Researcher: The target is a DsrE family protein from Methylocystis: MDRRGVFRGTLAAAAGWFGVARAVGEERAPMKVVYHLSDFDKADFVLHNMRVHYEHATGPTTLALVVHGPAVRAFHRDGSGVTQERFAGLSKRGVTPYICAVALRGHNMEEKDLTPGFQVVEAGTVRLAELQRDGYLYIRP

The starting antibody Fv, numbered sequentially along each chain, is: VH: EVQLVESGGGLIQPGGSLRLSCAASGLTVGLYLMSWVRQAPGKGLEWVSVINIMGKTHYADSVKGRFTISRDNSKNTLYLQMNSLRAEDTAVYYCARLLDTSASWGQGTLVTVSS VL: DIQMTQSPSSLSASVGDRVTITCQASQDVFFFLNWYQQKPGKAPKLLIYDASSLQTGVPSRFSGSGSGTDFTFTISSLQPEDIATYYCQQFQTDTYTFGQGTRLEIK

Predicted complex (target, then binder):
């Protein structure tokens, strides 16, 4: 079949270690999840859900956040310090946060008006679809 | 593992000034909302001031214009500059992080304003 | 500022009793409410965050519920070590406020 992860070996164990390219091991691959935030008043609820997700995860987990619609206002740099701290905490854990440029313009906001850390995308719904095509599970709390 | 240690309290006359310090370890003050909270003898907790991660500050009405919160990220220290002190400012002053699962309090420093 | 009103201001109960403390906000604070325990001479200790989430290491007899303007803190079976003053605190905005406190005593 192949040489993936299995040595036909002997005591002459090369100084190498077994490869980890295991097709079957894909069942333990990182769980990828995108959280969709579109409601302004749910910003802290969604951020809280993402923190709880990390705390209860039983294996490697990759979380992304897509913010669009009225929720973009929750991340104004002059806004809630509580929301800003929760967001920063998730970024430190490796969350990839996306924010919708169309929505920013609709709320008279620019990238400079945001708390740091977002990747701006032209349309949040397109980014959500792309992530799901790339194997992200979708959660909207 | 988080420690917040207040200092700079003492006895001062009305109209005087004090600067309180809060030395932090186990957390980086610039990455969190940091607050001062006070408690007059025999009374409840009164929030005094906050500085957020963007550097924006807020104050209780009772201290606005007299007190200034600040931080020095290179020293990992939070400050409260208290000017024009009054008898009603007499309290134990706590340095605190008041948000969610990581709420932490110092042990407090006593400020007594009396002639 | 958002005003927080606690009830009752003091309470006396027996070991094993169910204790309930309420907190009312003057404006909608959604679920952005913490509960603290303070023992004499000590700094406050966080018990419940975000209205209903139990802090790590806090015994399960403590609980919180509610959202919006009306919140409840419950001790399901009072223990002697629960003698303390309890405070609610809102953080809907960065201008936090505390309830006036509830002093809890054992009969």
């Amino acid at each position: 079949m192949d040489r993936r992860g299995v040595f036909r070996g002997t005591l002459a164990a090369a100084a190498g270690w077994f490869g980890v390219a295991r097709a079957v091991g894909e069942e333990r691959a990182p769980m990828k999840v995108v959280y969709h935030l579109s409601d302004f008043d749910k910003a802290d609820f969604v951020l809280h859900n993402m923190r709880v997700h990390y705390e209860h995860a039983t294996g490697p987990t990759t979380l992304a956040l897509v913010v669009h619609g009225p929720a973009v206002r929750a991340f104004h740099r002059d806004g809630s310090g509580v929301t800003q701290e929760r967001f920063a905490g998730l970024s430190k854990r490796g969350v990839t946060p996306y924010i919708c440029a169309v929505a920013l313009r609709g709320h008279n906001m620019e990238e400079k008006d945001l708390t740091p850390g977002f990747q701006v995308v032209e349309a949040g719904t397109v980014r959500l679809a792309e992530l799901q095509r790339d194997g992200y599970l979708y959660i909207r709390p | 593992e988080v420690q917040l240690v207040e200092s700079g309290g003492g006895l001062i006359q009305p109209g005087g000034s004090l600067r309180l310090s809060c030395a932090a370890s186990g957390l980086t003050v610039g990455l969190y909302l940091m607050s001062w909270v006070r408690q007059a003898p025999g009374k409840g907790l009164e929030w005094v001031s906050v500085i957020n991660i963007m550097g924006k500050t807020h104050y209780a009405d009772s201290v606005k214009g007299r007190f200034t919160i600040s931080r020095d990220n290179s020293k990992n220290t939070l400050y409260l500059q208290m000017n024009s002190l009054r008898a009603e400012d007499t309290a134990v002053y706590y340095c605190a992080r008041l948000l969610d699962t990581s709420a932490s309090w110092g042990q407090g420093t006593l400020v007594t304003v009396s002639s | 500022d958002i005003q927080m009103t606690q009830s009752p201001s003091s309470l006396s109960a027996s070991v094993g009793d169910r204790v309930t403390i309420t907190c009312q906000a003057s404006q909608d604070v959604f679920f952005f409410l913490n509960w603290y325990q303070q023992k004499p001479g000590k700094a406050p200790k966080l018990l419940i965050y975000d209205a209903s989430s139990l802090q790590t290491g806090v015994p399960s007899r403590f609980s919180g519920s509610g959202s919006g303007t009306d919140f409840t803190f419950t001790i399901s079976s009072l223990q002697p070590e629960d003698i303390a003053t309890y405070y609610c605190q809102q953080f809907q905005t960065d201008t936090y406020t505390f309830g006036q406190g509830t002093r809890l005593e054992i009969k």

Modeller: All structures and binding changes here are predicted, not measured.

Researcher: The first candidate has tyrosine in place of heavy Leu33, which rests against target Gly81, Val82 and Glu85. Tell me whether predicted binding is better or worse.

Modeller: Far worse, so the starting design remains our reference. No reliable pose emerges; perhaps the ring is too bulky here.

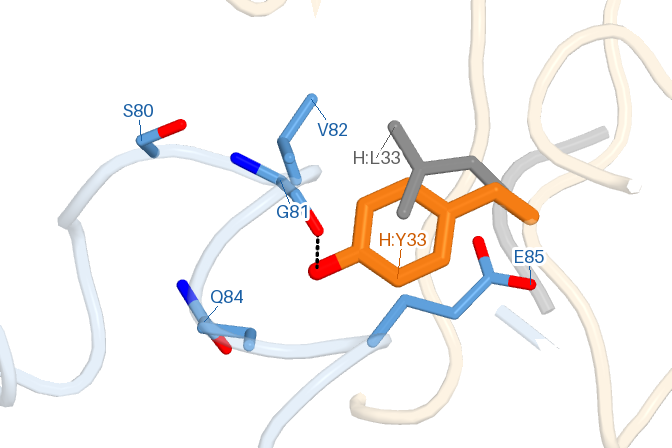
Tyrosine (orange) in place of heavy Leu33 (gray), with target Gly81, Val82 and Glu85 (blue). These views use one predicted model apiece and draw its polar contacts as dashes; the discussion ignores those that don't recur across predictions.

Researcher: Light Phe31 lies against target Phe45. Would proline in its place make a stronger or weaker predicted binder?

Modeller: Stronger, it seems, and this becomes the reference. Proline meets target His48 instead, and its compact, rigid ring may help seat the loop.

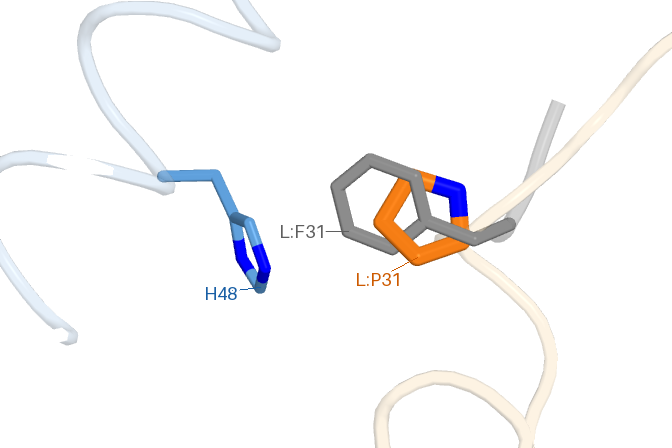
Proline in place of light Phe31, by target His48, with the old binder overlaid on the new pose.

Researcher: Light Tyr49 grazes target Arg51 and Glu55, and light Thr93 grazes target Val82. Does histidine in place of Tyr49, with valine in place of Thr93, reduce predicted affinity?

Modeller: No, it seems steady, and the reference stays. Histidine makes no lasting contact and valine only brushes Val82, so both positions probably contribute little.

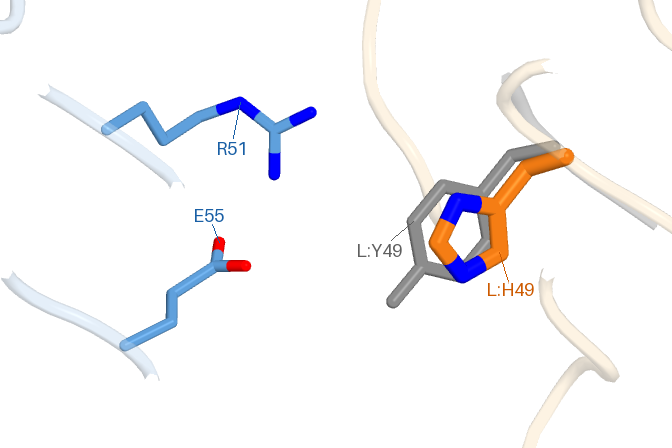
Histidine in place of light Tyr49, with target Arg51 and Glu55.

Researcher: Heavy Leu31 skims target Glu85 and Lys92; light Asp94 hydrogen-bonds to the target backbone at Gly81 and Val82. Does lysine in place of Leu31, with asparagine in place of Asp94, weaken modelled binding?

Modeller: Yes, it does, so neither is kept. Lysine finds no stable partner, and asparagine retains only the Gly81 bond. The lost backbone contact may matter, but either replacement could be responsible.

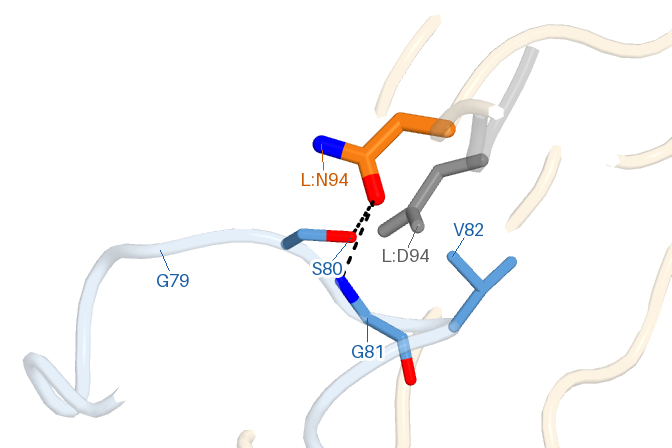
Asparagine in place of light Asp94, with target Gly81 and Val82.

Researcher: Light Phe32 presses against target Asp44, His48 and Arg86. Tighter or looser predicted binding with asparagine in its place?

Modeller: Tighter, giving a new reference. Asparagine hydrogen-bonds to Asp44 and Arg86, suggesting that this charged patch prefers an amide to a nonpolar ring. Light Phe30 and Pro31 also settle against target Phe45, though heavy Asp100 loses its salt bridge to Arg86 and light Asp94 its bond to target Val82.

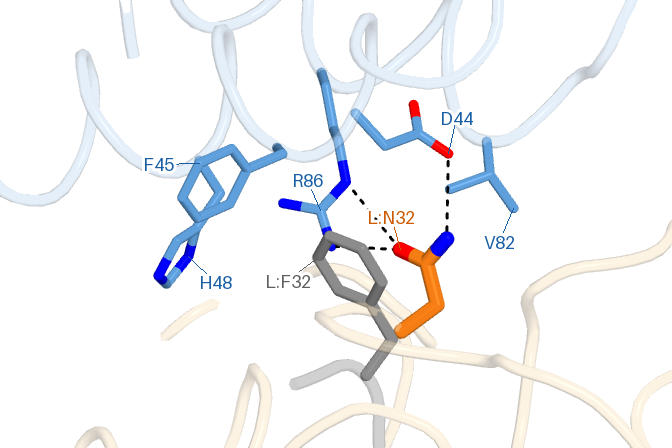
Asparagine in place of light Phe32, with target Asp44, His48 and Arg86.

Researcher: Heavy Leu99 contacts target Val82 and Glu85, and light Phe91 also meets Val82. Tell me whether glutamate in place of Leu99, with leucine in place of Phe91, leaves computed binding better or worse.

Modeller: Far worse; both are dropped. Glutamate forms a salt bridge with target Arg86 but leaves Val82, which the new leucine hardly reaches. Uncovering that hydrophobic side chain plausibly costs more than the bridge repays.

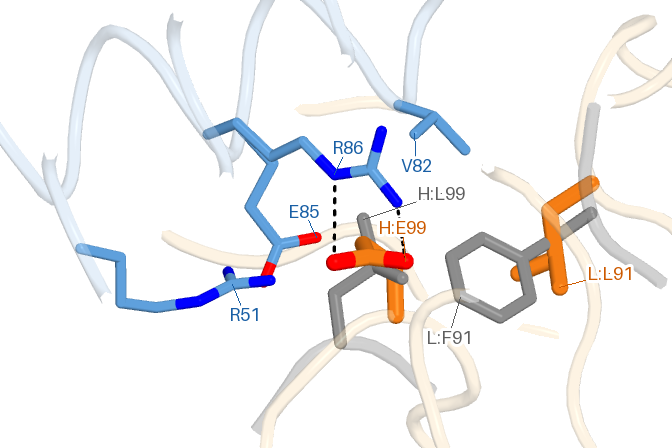
Glutamate in place of heavy Leu99 and leucine in place of light Phe91, with target Val82, Glu85 and Arg86.

Researcher: Light Pro31 now nestles against target Asp44, Phe45 and His48. Would histidine in its place give stronger or weaker predicted binding?

Modeller: Much weaker, it seems, so proline stays. Histidine merely brushes Phe45, light Phe30 loses that residue, and light Asn32 loses its Asp44 bond. Proline probably positions its neighbours.

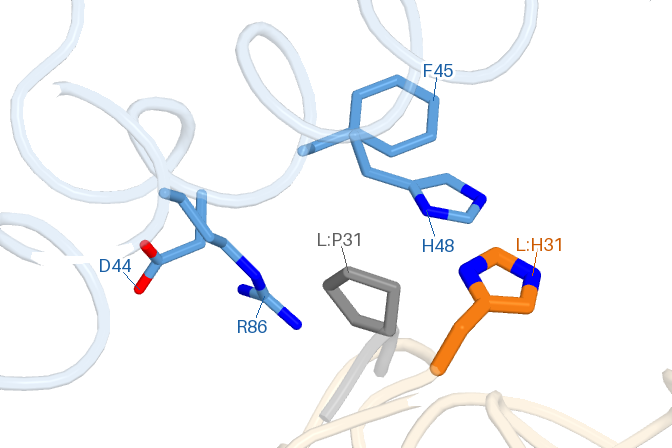
Histidine in place of light Pro31, with target Asp44, Phe45 and His48.

Researcher: In this reference, light Tyr49 leans on target Arg51 and hydrogen-bonds to target Glu55. Does glutamine in its place reduce computed affinity?

Modeller: No, it seems steady, and tyrosine is retained. Glutamine scarcely reaches Arg51, but light Ser53 gains a hydrogen bond to it, perhaps compensating.

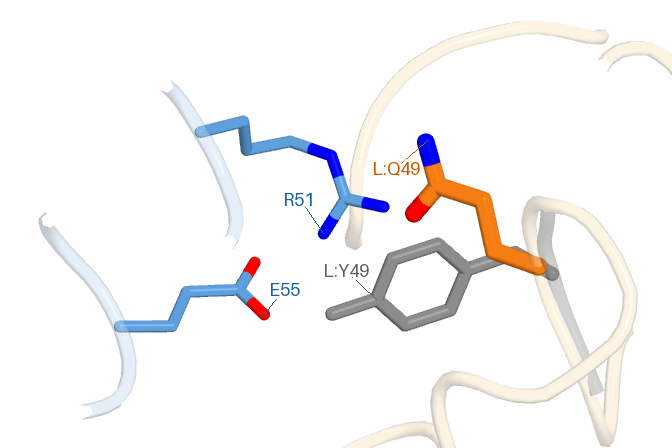
Glutamine in place of light Tyr49, with target Arg51 and Glu55.

Researcher: Heavy Asp100 grazes target Arg51, while light Asn32 bonds to target Asp44 and Arg86. Does glutamate in place of Asp100, with phenylalanine in place of Asn32, weaken predicted binding?

Modeller: Yes, and the reference stands. Glutamate holds no contact, and phenylalanine trades the hydrogen bonds for packing. The earlier single replacement at light 32 points to phenylalanine, though glutamate may contribute.

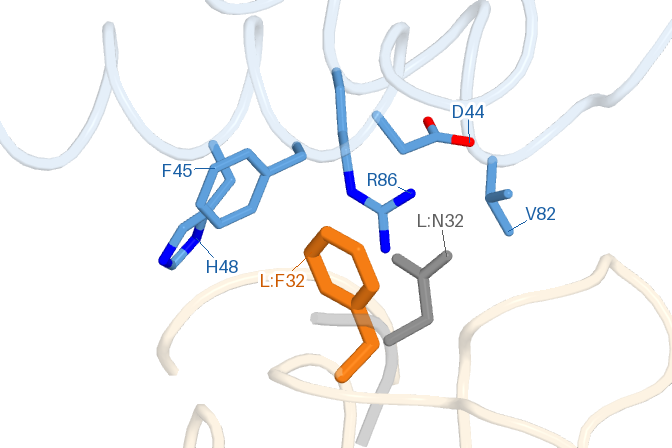
Phenylalanine in place of light Asn32, with target Asp44, His48 and Arg86.

Researcher: Heavy Leu99 covers target Val82 and Glu85; heavy Thr101 skims target Arg51 and Glu55. Tighter or looser modelled binding with isoleucine in place of Leu99 and tryptophan in place of Thr101?

Modeller: Much looser, so neither is kept. Isoleucine preserves leucine's partners and tryptophan lies against Arg51, but light Tyr49 loses its packing there, and light Pro31 leaves target Asp44 and Phe45. Added bulk may displace the light chain, though the replacements' effects cannot be separated.

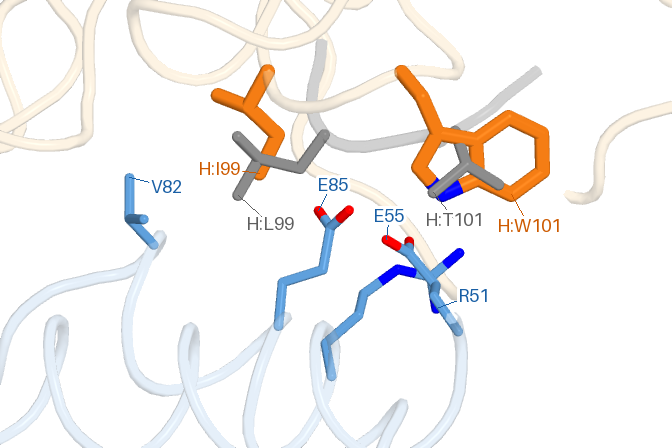
Isoleucine in place of heavy Leu99 and tryptophan in place of heavy Thr101, with target Arg51, Val82 and Glu85.

Researcher: Heavy Ile53 touches target Gln84. Tell me whether leucine in its place makes predicted binding better or worse.

Modeller: Neither; it looks about equal, so isoleucine stays. Leucine keeps Gln84 and adds target Glu85, without evident benefit.

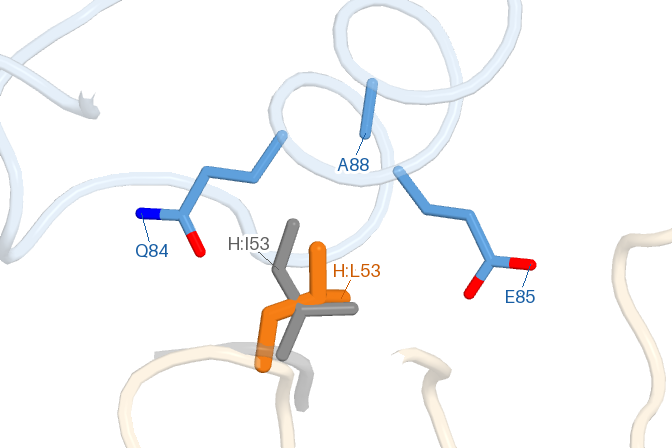
Leucine in place of heavy Ile53, with target Gln84 and Glu85.

Researcher: Light Phe30 sits against target Phe45. Would tyrosine in its place make a stronger or weaker candidate?

Modeller: Neither; predicted binding seems equivalent, and the reference is unchanged. Tyrosine meets Phe45 too, so either ring apparently serves.

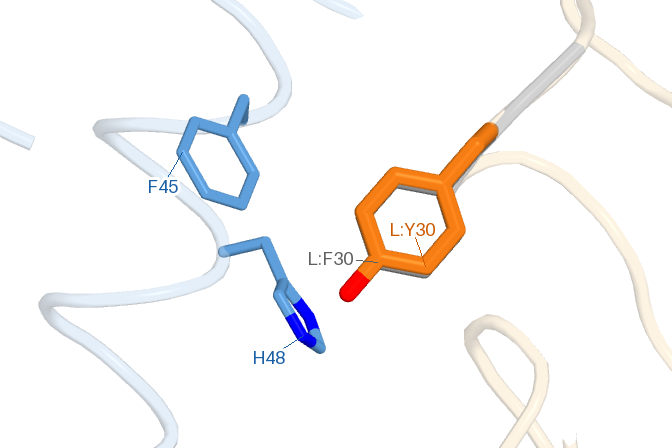
Tyrosine in place of light Phe30, with target Phe45 and His48.

Researcher: Light Tyr96 contacts target Val82. Does tryptophan in its place reduce expected affinity?

Modeller: No, it seems steady; tyrosine remains. Tryptophan only skims Val82, suggesting that this particular contact is secondary.

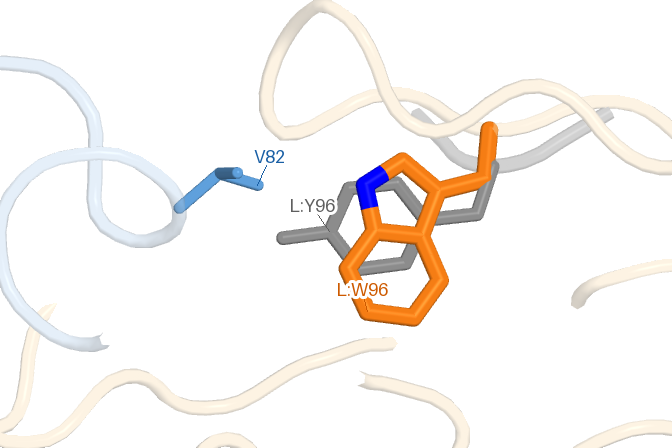
Tryptophan in place of light Tyr96, with target Val82.

Researcher: Heavy Asn52 rests on target Gly81, and light Pro31 on target Asp44, Phe45 and His48. Does glutamine in place of Asn52, with glutamate in place of Pro31, weaken computed binding?

Modeller: Yes, greatly, and both are discarded. There is no dependable pose, so contacts cannot explain it. Losing proline's shape, repelling Asp44 and crowding Gly81 are all possibilities.

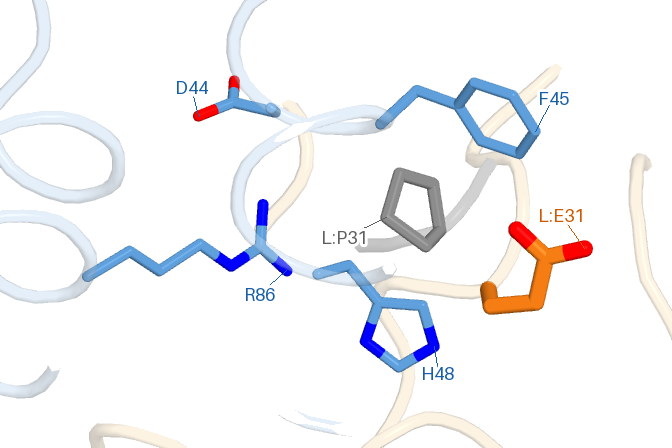
Glutamate in place of light Pro31, with target Asp44, Phe45 and His48.

Researcher: Heavy Leu33 touches target Gly81, Val82 and Glu85, its backbone bonding to Glu85; heavy Met54 touches target Arg77 and Pro116. Tighter or looser predicted binding with asparagine in place of Leu33 and leucine in place of Met54?

Modeller: Tighter, and both enter the reference. Asparagine keeps the backbone bond and adds hydrogen bonds to Glu85 and the Gly81 backbone. Leucine lies against target Arg77, Gln84 and Thr115. The polar pairing, the altered packing or both could explain the gain.

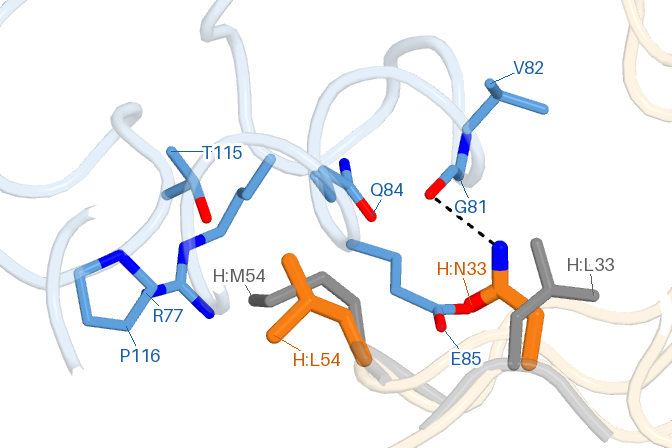
Asparagine in place of heavy Leu33 and leucine in place of heavy Met54, with target Arg77, Gly81, Gln84 and Glu85.

Researcher: Light Phe91 lies against target Val82. Tell me whether asparagine in its place leaves modelled binding better or worse.

Modeller: Worse, so phenylalanine stays. Asparagine hydrogen-bonds to target Arg86 but abandons Val82, while light Phe30 and Pro31 lose target Phe45. New polar contacts apparently cannot make up for the lost packing.

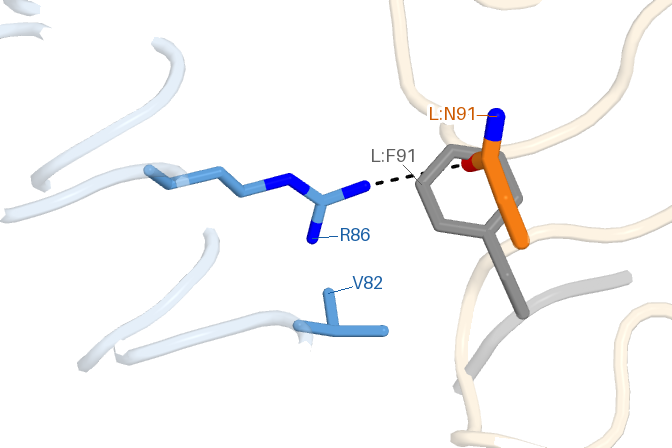
Asparagine in place of light Phe91, with target Val82 and Arg86.

Researcher: Which candidate is best overall?

Modeller: The one carrying heavy Asn33 and Leu54 with light Pro31 and Asn32, predicted to bind far better than the start: VH: EVQLVESGGGLIQPGGSLRLSCAASGLTVGLYNMSWVRQAPGKGLEWVSVINILGKTHYADSVKGRFTISRDNSKNTLYLQMNSLRAEDTAVYYCARLLDTSASWGQGTLVTVSS VL: DIQMTQSPSSLSASVGDRVTITCQASQDVFPNLNWYQQKPGKAPKLLIYDASSLQTGVPSRFSGSGSGTDFTFTISSLQPEDIATYYCQQFQTDTYTFGQGTRLEIK

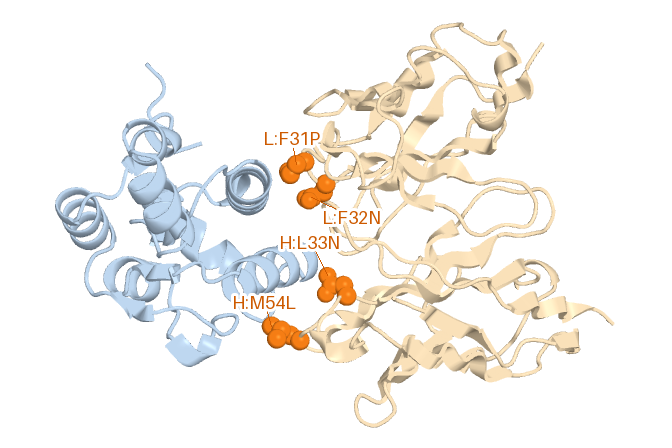
The final complex, with the target pale blue, the binder pale orange and the changed side chains as orange spheres.

Researcher: What does this target want from a binder?

Modeller: The predictions favor proline at light 31 against target Asp44, Phae45 and His48, and a small amide at light 32 bonding to target Asp44 and Arg86. They favor hydrophobic cover for target Val82, from light Phe91 and probably heavy Leu99. Heavy Asn33 and Leu54 are favored as a pair, with asparagine bonding to target Glu85, which also forms a salt bridge with heavy Arg97.

Light 30, 49 and 96 and heavy 53 tolerate the replacements tried. The predictions argue against tyrosine at heavy 33, giving up light Pro31, restoring the ring at light 32, and trading packing on target Val82 for polar contacts with target Arg86.